# A nanobody against an Actinomycetes phosphopantetheine-binding protein

The nanobody covers a mostly helical surface of a phosphopantetheine-binding protein from Actinomycetes, where hydrophobic side chains lie alongside polar and charged ones. All structures and binding effects described here are computed, and none is measured.

Target sequence: MWDDRFEQILRPFLPFLPPQEELTPESDLKDLGLDSLGTVQLLGTLEEDYQVRFRDSALTMDTFRTAGVLWDTVRGMLQSTAS

Starting nanobody: AVQLQASGGGFVQPGGSLRLSCAASGFTFSSSLMGWFRQAPGKEREFVSYIFIPLDLTYYADSVKGRFTISRDNSKNTVYLQMNSLRAEDTATYYCAKLNYGGPPGSVDAADYWGQGTQVTVSS

Backbone model:
């Protein structure tokens, strides 16, 4: 799944997610409170923390639909950077 | 080199409308965060709006919500600010900027590059 680092970065941008509730790959980020401002800030935080750059193919509405899709996108960029 | 050229300012009566344009070059426009700021005489430059172009995500200062609309045309590398229901307090020089995402929201410190300003004057 994802590491603790990803979840620690993501949870502050999800004000509607209770602290005790589990974040799952199917969790809808918009329903959990991710808004336009939060999306832009989250993107910047992920790029800085993971030292990756979201390219045009990763910059789609689908990328930020669920926690699982977002993680898969980040993971794919990390694997490409390591090559 | 990054170039941002703002235009479309002018003189307008209260309740009127203007549309500002910001033509951009020297960077990948379609993946950028672009914004508008304004500065009235004797005041600090303040945030108006931004757009994250890849996802068409917009954000507005409270003072302009519902009256101003930011948009873009990727084929022209241009950002627009449609200003409706203009008031005297909207009188200012308006600046477009290329912003870095992850910076403080609504801060002038978030701007990497500034365009030259265009004057908007709202008066009876």
């Amino acid at each position: 799944m994802w590491d603790d680092r990803f979840e620690q970065i993501l949870r502050p941008f999800l004000p509607f997610l209770p602290p005790q509730e589990e974040l799952t790959p199917e969790s809808d980020l918009k329903d959990l409170g991710l808004d336009s401002l939060g999306t832009v800030q989250l993107l910047g935080t992920l790029e800085e923390d993971y030292q990756v750059r979201f390219r045009d193919s990763a910059l789609t509405m689908d990328t930020f639909r669920t926690a699982g899709v977002l993680w898969d996108t980040v993971r794919g960029m990390l694997q490409s950077t390591a090559s | 080199a990054v170039q941002l050229q703002a235009s479309g300012g002018g003189f307008v009566q209260p309740g009127g409308s203007l549309r500002l344009s910001c033509a951009a070059s020297g960077f990948t426009f379609s993946s950028s965060l672009m914004g508008w700021f304004r500065q009235a005489p004797g005041k600090e430059r303040e945030f108006v709006s931004y757009i994250f172009i890849p996802l068409d995500l917009t954000y507005y200062a409270d003072s302009v919500k519902g009256r101003f609309t930011i948009s873009r045309d990727n084929s022209k590398n241009t950002v627009y600010l449609q200003m409706n229901s203009l008031r005297a307090e909207d009188t200012a020089t308006y600046y477009c900027a290329k912003l870095n995402y992850g910076g403080p929201p609504g801060s002038v410190d978030a701007a990497d590059y500034w365009g030259q300003g265009t004057q908007v004057t709202v008066s009876s």

CDR2 supplies most of the starting interface, reaching from target S36 and L37 across to target L59, M61 and F64. In CDR3, binder Y101 meets target V40, L43 and E47, and binder P105 rests on target L37. Every edit is to the binder. Each candidate is compared with the current lead, initially this starting design.

## L to E at position 55 and Y to W at position 101

Predicted binding is weaker with this pair. Binder L55 sits against target L59, T60, M61 and F64, and Y101 against target V40, L43 and E47. The candidate cannot be placed reliably. Glutamate may put a charge in greasy surroundings, or tryptophan may be too bulky, but the effects cannot be separated.

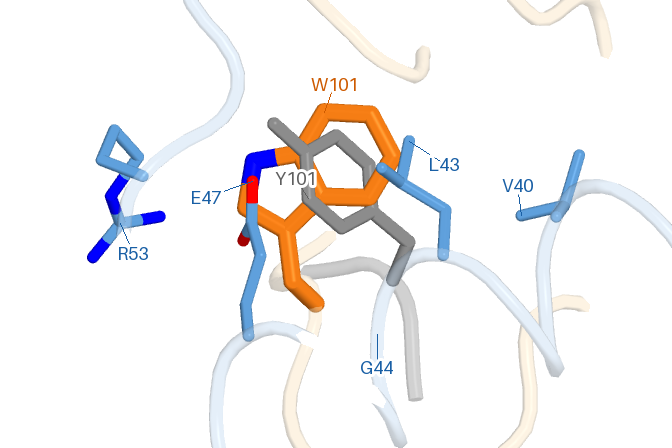
Y to W at position 101, overlaid on the earlier pose near target V40, L43 and E47, with the old side chain gray, the new one orange and target residues blue. Dashes in these pictures mark polar contacts in a single prediction; the text counts only contacts that most of the models share.

## F to Y at position 52 and L to I at position 57

These CDR2 edits are predicted to impair binding. In the current lead, F52 contacts target V40, L43 and L59, while L57 contacts target S36 and T39. The new arrangement is uncertain. An added hydroxyl among hydrophobic residues, or branching closer to the backbone, could each disturb the fit.

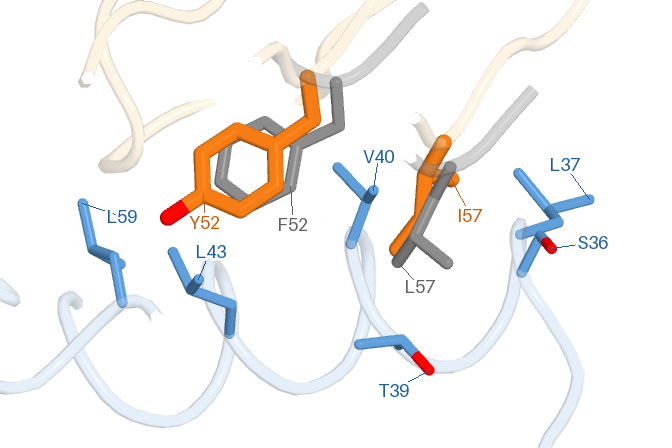
F to Y at position 52 and L to I at position 57, near target S36, T39, V40 and L43.

## S to T at position 31

Threonine here leaves predicted binding about the same. In CDR1, S31 only grazes target D56 and L59, whereas T31, with its extra methyl group, rests against both. That closer contact brings no evident benefit, and the edit is not kept.

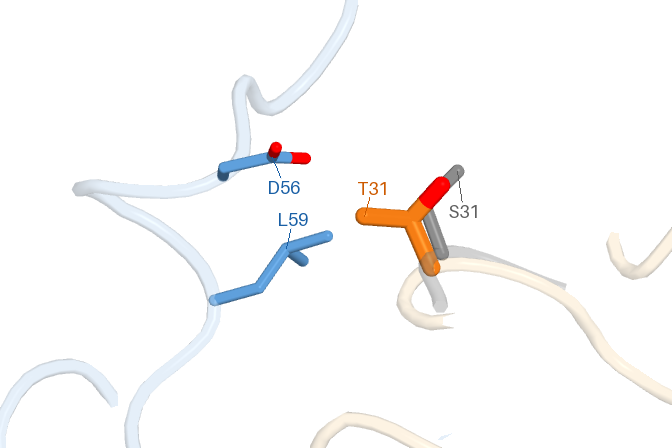
S to T at position 31, beside target D56 and L59.

## F to I at position 52 and L to W at position 55

This candidate has weaker predicted binding. It removes the aromatic ring lying on target V40, L43 and L59 and enlarges the side chain facing target M61 and F64. Lost packing and crowding are both plausible, though there is no dependable pose to check them against.

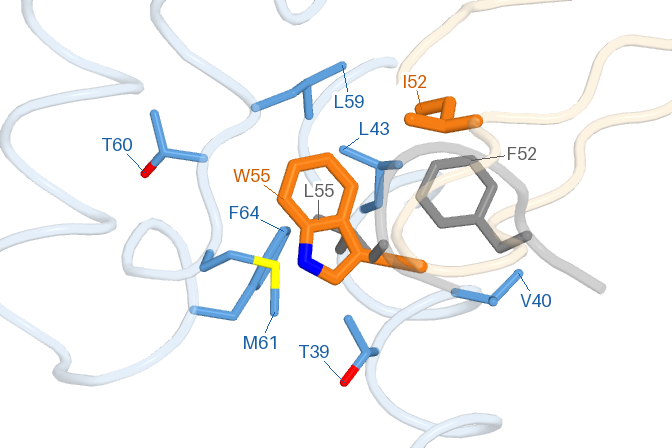
F to I at position 52 and L to W at position 55, near target V40, L43, M61 and F64.

## P to W at position 54

Tryptophan at this CDR2 position is predicted to impair binding. Binder P54 lies against target L59, and where its replacement would sit is unclear. The large indole ring may need more room than the site offers.

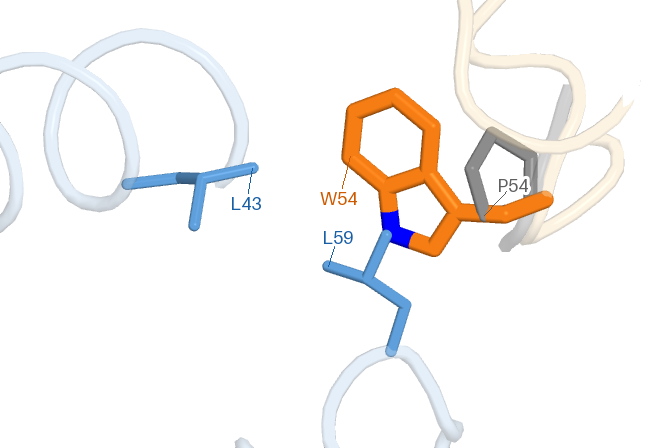
P to W at position 54, overlaid on the earlier pose beside target L43 and L59.

## G to L at position 103

Predicted binding is essentially unchanged by this CDR3 edit. Neither glycine nor leucine makes a consistent contact with the target, so the added hydrophobic surface apparently has no partner. The starting design remains the current lead.

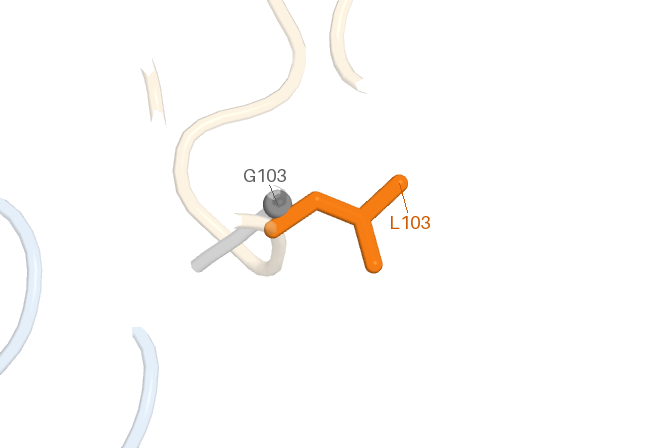
G to L at position 103, with no target residue near enough to be drawn.

## G to R at position 102

With arginine here, predicted binding is stronger. Binder G102 merely brushes target G44. R102 reaches from CDR3 to lie against target G44 and E47 and forms a salt bridge with E47. That attraction, with the added packing, seems to outweigh the nearby positive charge of target R53. Binder L57 also gains contact with target M61. This candidate becomes the current lead.

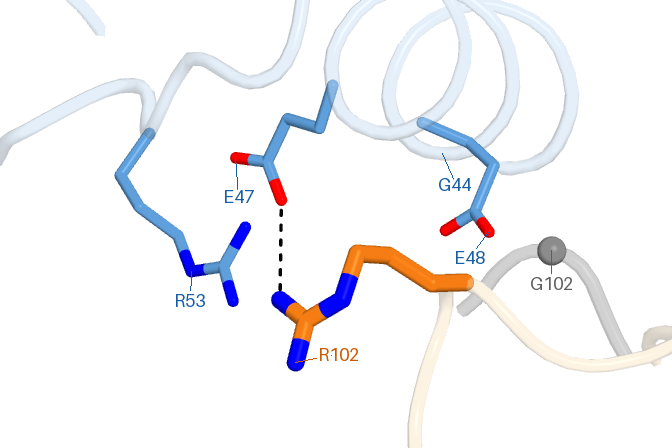
G to R at position 102, among target G44, E47, E48 and R53.

## R to D at position 102

Reversing the charge is predicted to impair binding. Aspartate cannot reproduce arginine's salt bridge with target E47 and may be repelled by that residue, although the candidate's placement is too uncertain to show this. R102 stays.

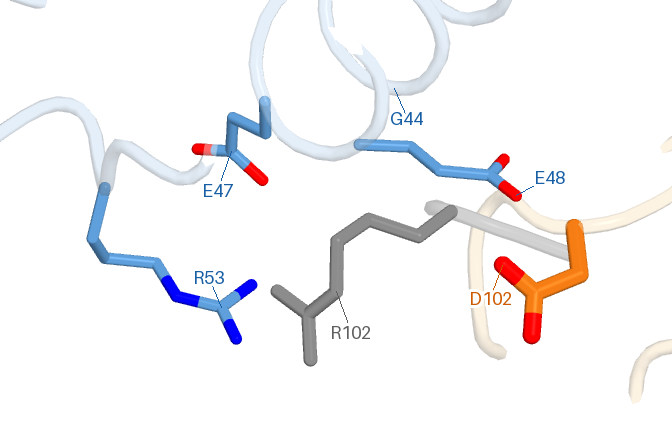
R to D at position 102, near target G44, E47, E48 and R53.

## S to T at position 31 and G to L at position 106

Together these edits make predicted binding much stronger. Binder T31 only skims target D56, as serine did. In CDR3, G106 had no consistent contact, but L106 settles against target L37, which binder P105 no longer touches.

Threonine alone made little difference earlier, so the new hydrophobic contact between leucines is the likelier cause, though L106 is not tested alone. Both edits join R102 in the current lead.

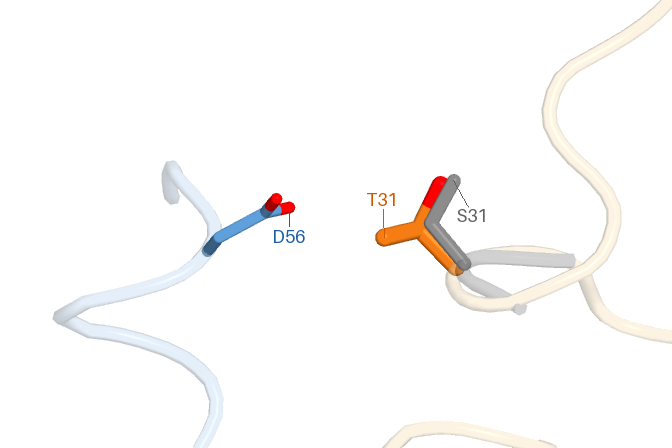
S to T at position 31, beside target D56.

## P to A at position 54

Alanine makes little difference to predicted binding. It touches target L59 as proline does, suggesting that a compact side chain suffices. Hydrogen bonds appear from binder T31 to target D56 and from binder Y50 to target S36. Meanwhile, binder F52 and Y101 lose target V40, and binder L55 loses target M61. These changes may cancel out, and P54 is retained.

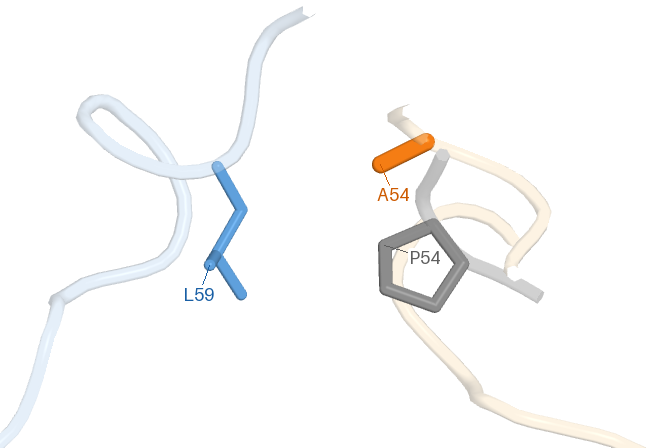
P to A at position 54, next to target L59.

## Y to H at position 50 and L to Q at position 57

Predicted binding is much weaker after these CDR2 edits. Binder Y50 covers target L37 and V40, while the smaller H50 scarcely reaches L37. Binder Q57 keeps leucine's contacts with target S36 and T39 but loses M61. Both edits reduce hydrophobic contact, and either could account for the decline.

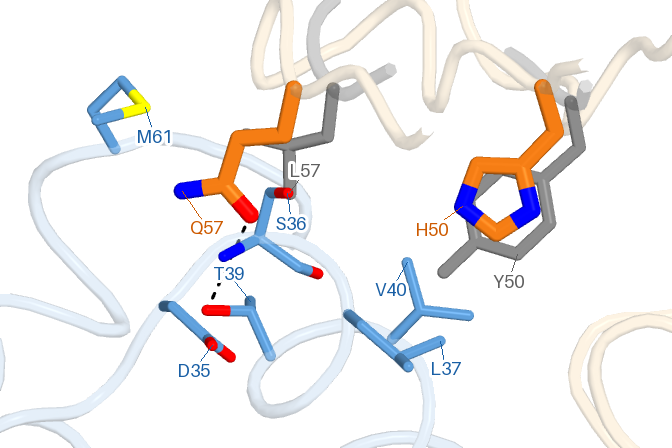
Y to H at position 50 and L to Q at position 57, near target S36, L37, V40 and M61.

## F to L at position 52 and Y to H at position 101

This pair is predicted to impair binding severely. Both smaller side chains keep target L43 but lose V40. Binder H101 also loses target G44, while preserving tyrosine's hydrogen bond to target E47. Elsewhere, binder L55 parts from target M61, and binder R102 from target G44. New hydrogen bonds from binder Y50 to target S36 and the L37 backbone apparently cannot offset the thinner packing.

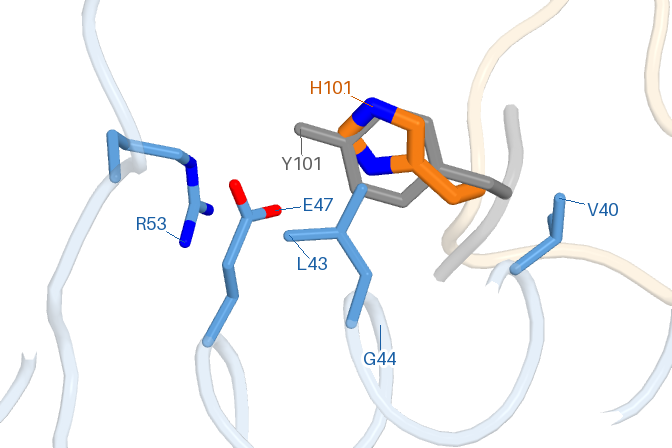
Y to H at position 101, near target V40, L43, G44 and E47.

## L to V at position 57 and R to Y at position 102

Much weaker predicted binding follows these edits. In the current lead, L57 touches target S36, T39 and M61, and R102 forms salt bridges with both target E47 and E48. No trustworthy pose emerges for the candidate. Valine's shorter reach and tyrosine's lack of charge could both contribute.

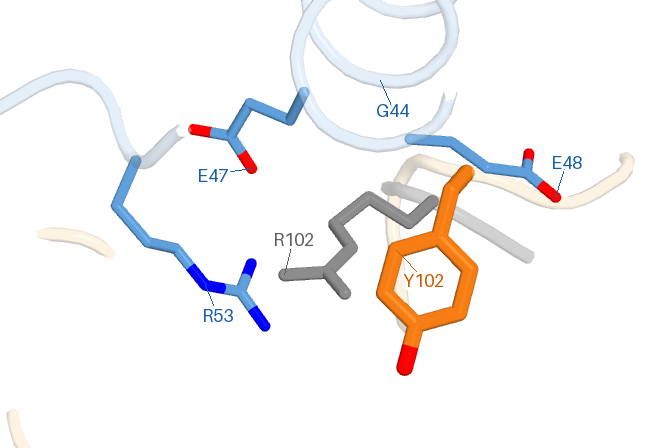
R to Y at position 102, near target G44, E47, E48 and R53.

## Y to K at position 59

Lysine at this CDR2 position is predicted to impair binding greatly. It contacts target L37 as tyrosine does, and binder Y50 and the T58 backbone even gain hydrogen bonds to the target, so the contacts do not explain the result. A flexible, charged chain may simply cover leucine less well than an aromatic ring.

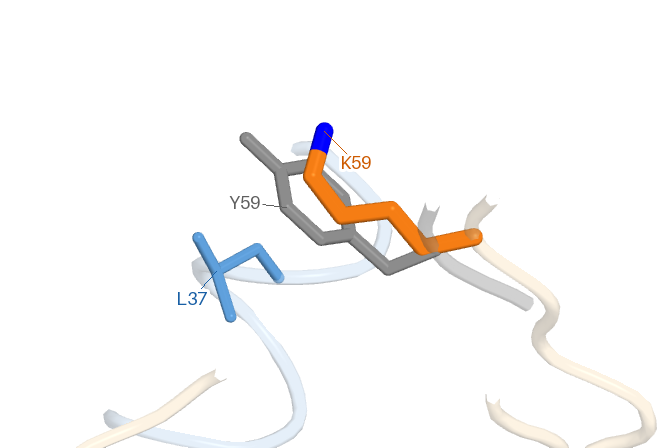
Y to K at position 59, beside target L37.

## R to G at position 102

Restoring glycine makes predicted binding far weaker. The salt bridges with target E47 and E48 disappear, as does packing against target E47 and R53, leaving a glancing contact with target G44. A new hydrogen bond from the binder's T58 backbone to target S36 does not compensate. This single edit supports arginine's importance in the current lead.

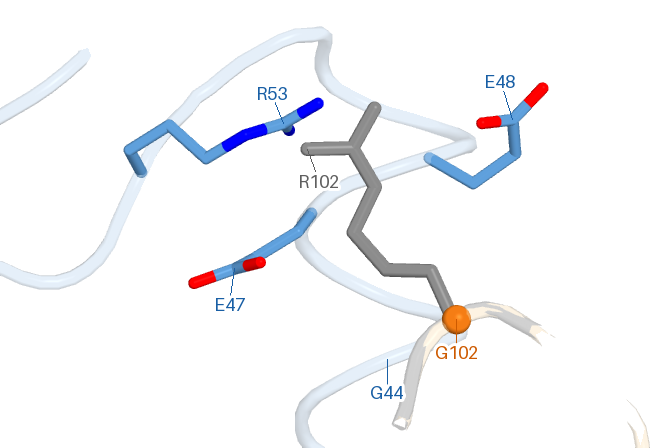
R to G at position 102, near target G44, E47, E48 and R53.

## Y to R at position 101

A second arginine is predicted to impair binding sharply. Binder Y101 lies across target V40, L43, G44 and E47 and hydrogen-bonds to E47. R101 keeps only the packing on target L43 and forms a salt bridge with target E47, close to the positive target R53. Binder R102 loses its own bridge to target E47 and its contact with target G44. The arginines may be competing for one partner, with the ring's broad coverage sacrificed as well.

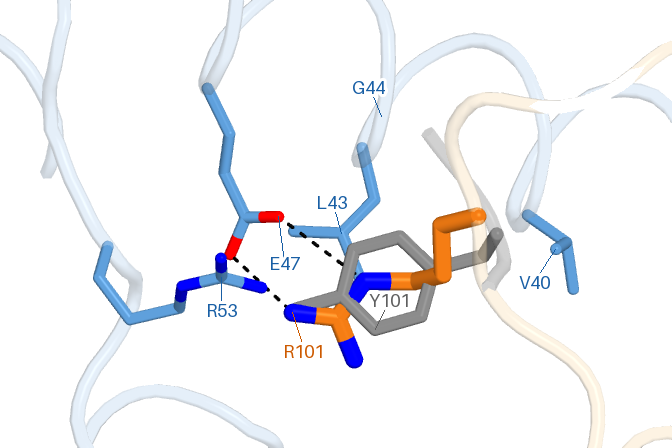
Y to R at position 101, near target V40, L43, E47 and R53.

## The final design

The best design overall carries S to T at position 31, G to R at position 102 and G to L at position 106. Its predicted binding is much stronger than that of the starting nanobody, and its interface is modelled with confidence.

Final nanobody: AVQLQASGGGFVQPGGSLRLSCAASGFTFSTSLMGWFRQAPGKEREFVSYIFIPLDLTYYADSVKGRFTISRDNSKNTVYLQMNSLRAEDTATYYCAKLNYRGPPLSVDAADYWGQGTQVTVSS

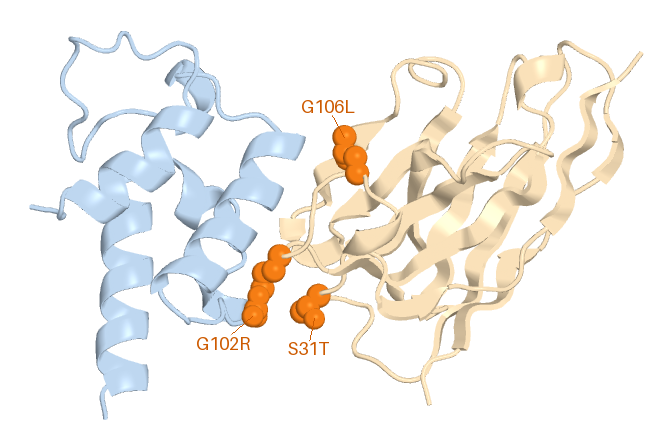
The whole final complex, with the target pale blue, the binder pale orange and side chains that differ from the start as orange spheres.

## What this target wants from a binder

The predictions favor broad hydrophobic coverage. Binder Y50, Y59 and L106 surround target L37, while the rings of binder F52 and Y101 cover target V40 and L43. Binder L55 faces target L59, M61 and F64, and binder L57 spans target S36, T39 and M61. Preferences at positions 50, 52, 55, 57 and 106 rest on paired edits and are less certain.

Beside this patch, the predictions favor arginine at binder position 102, within reach of target E47 and E48. Position 54 suits a compact residue such as proline or alanine, and the single edits at positions 31 and 103 matter little.

They disfavor bulk at position 54, loss of the positive charge at 102, and positively charged replacements for the tyrosines at 59 and 101. Extra hydrogen bonds do not rescue predicted binding in the candidates that give up those rings or that arginine.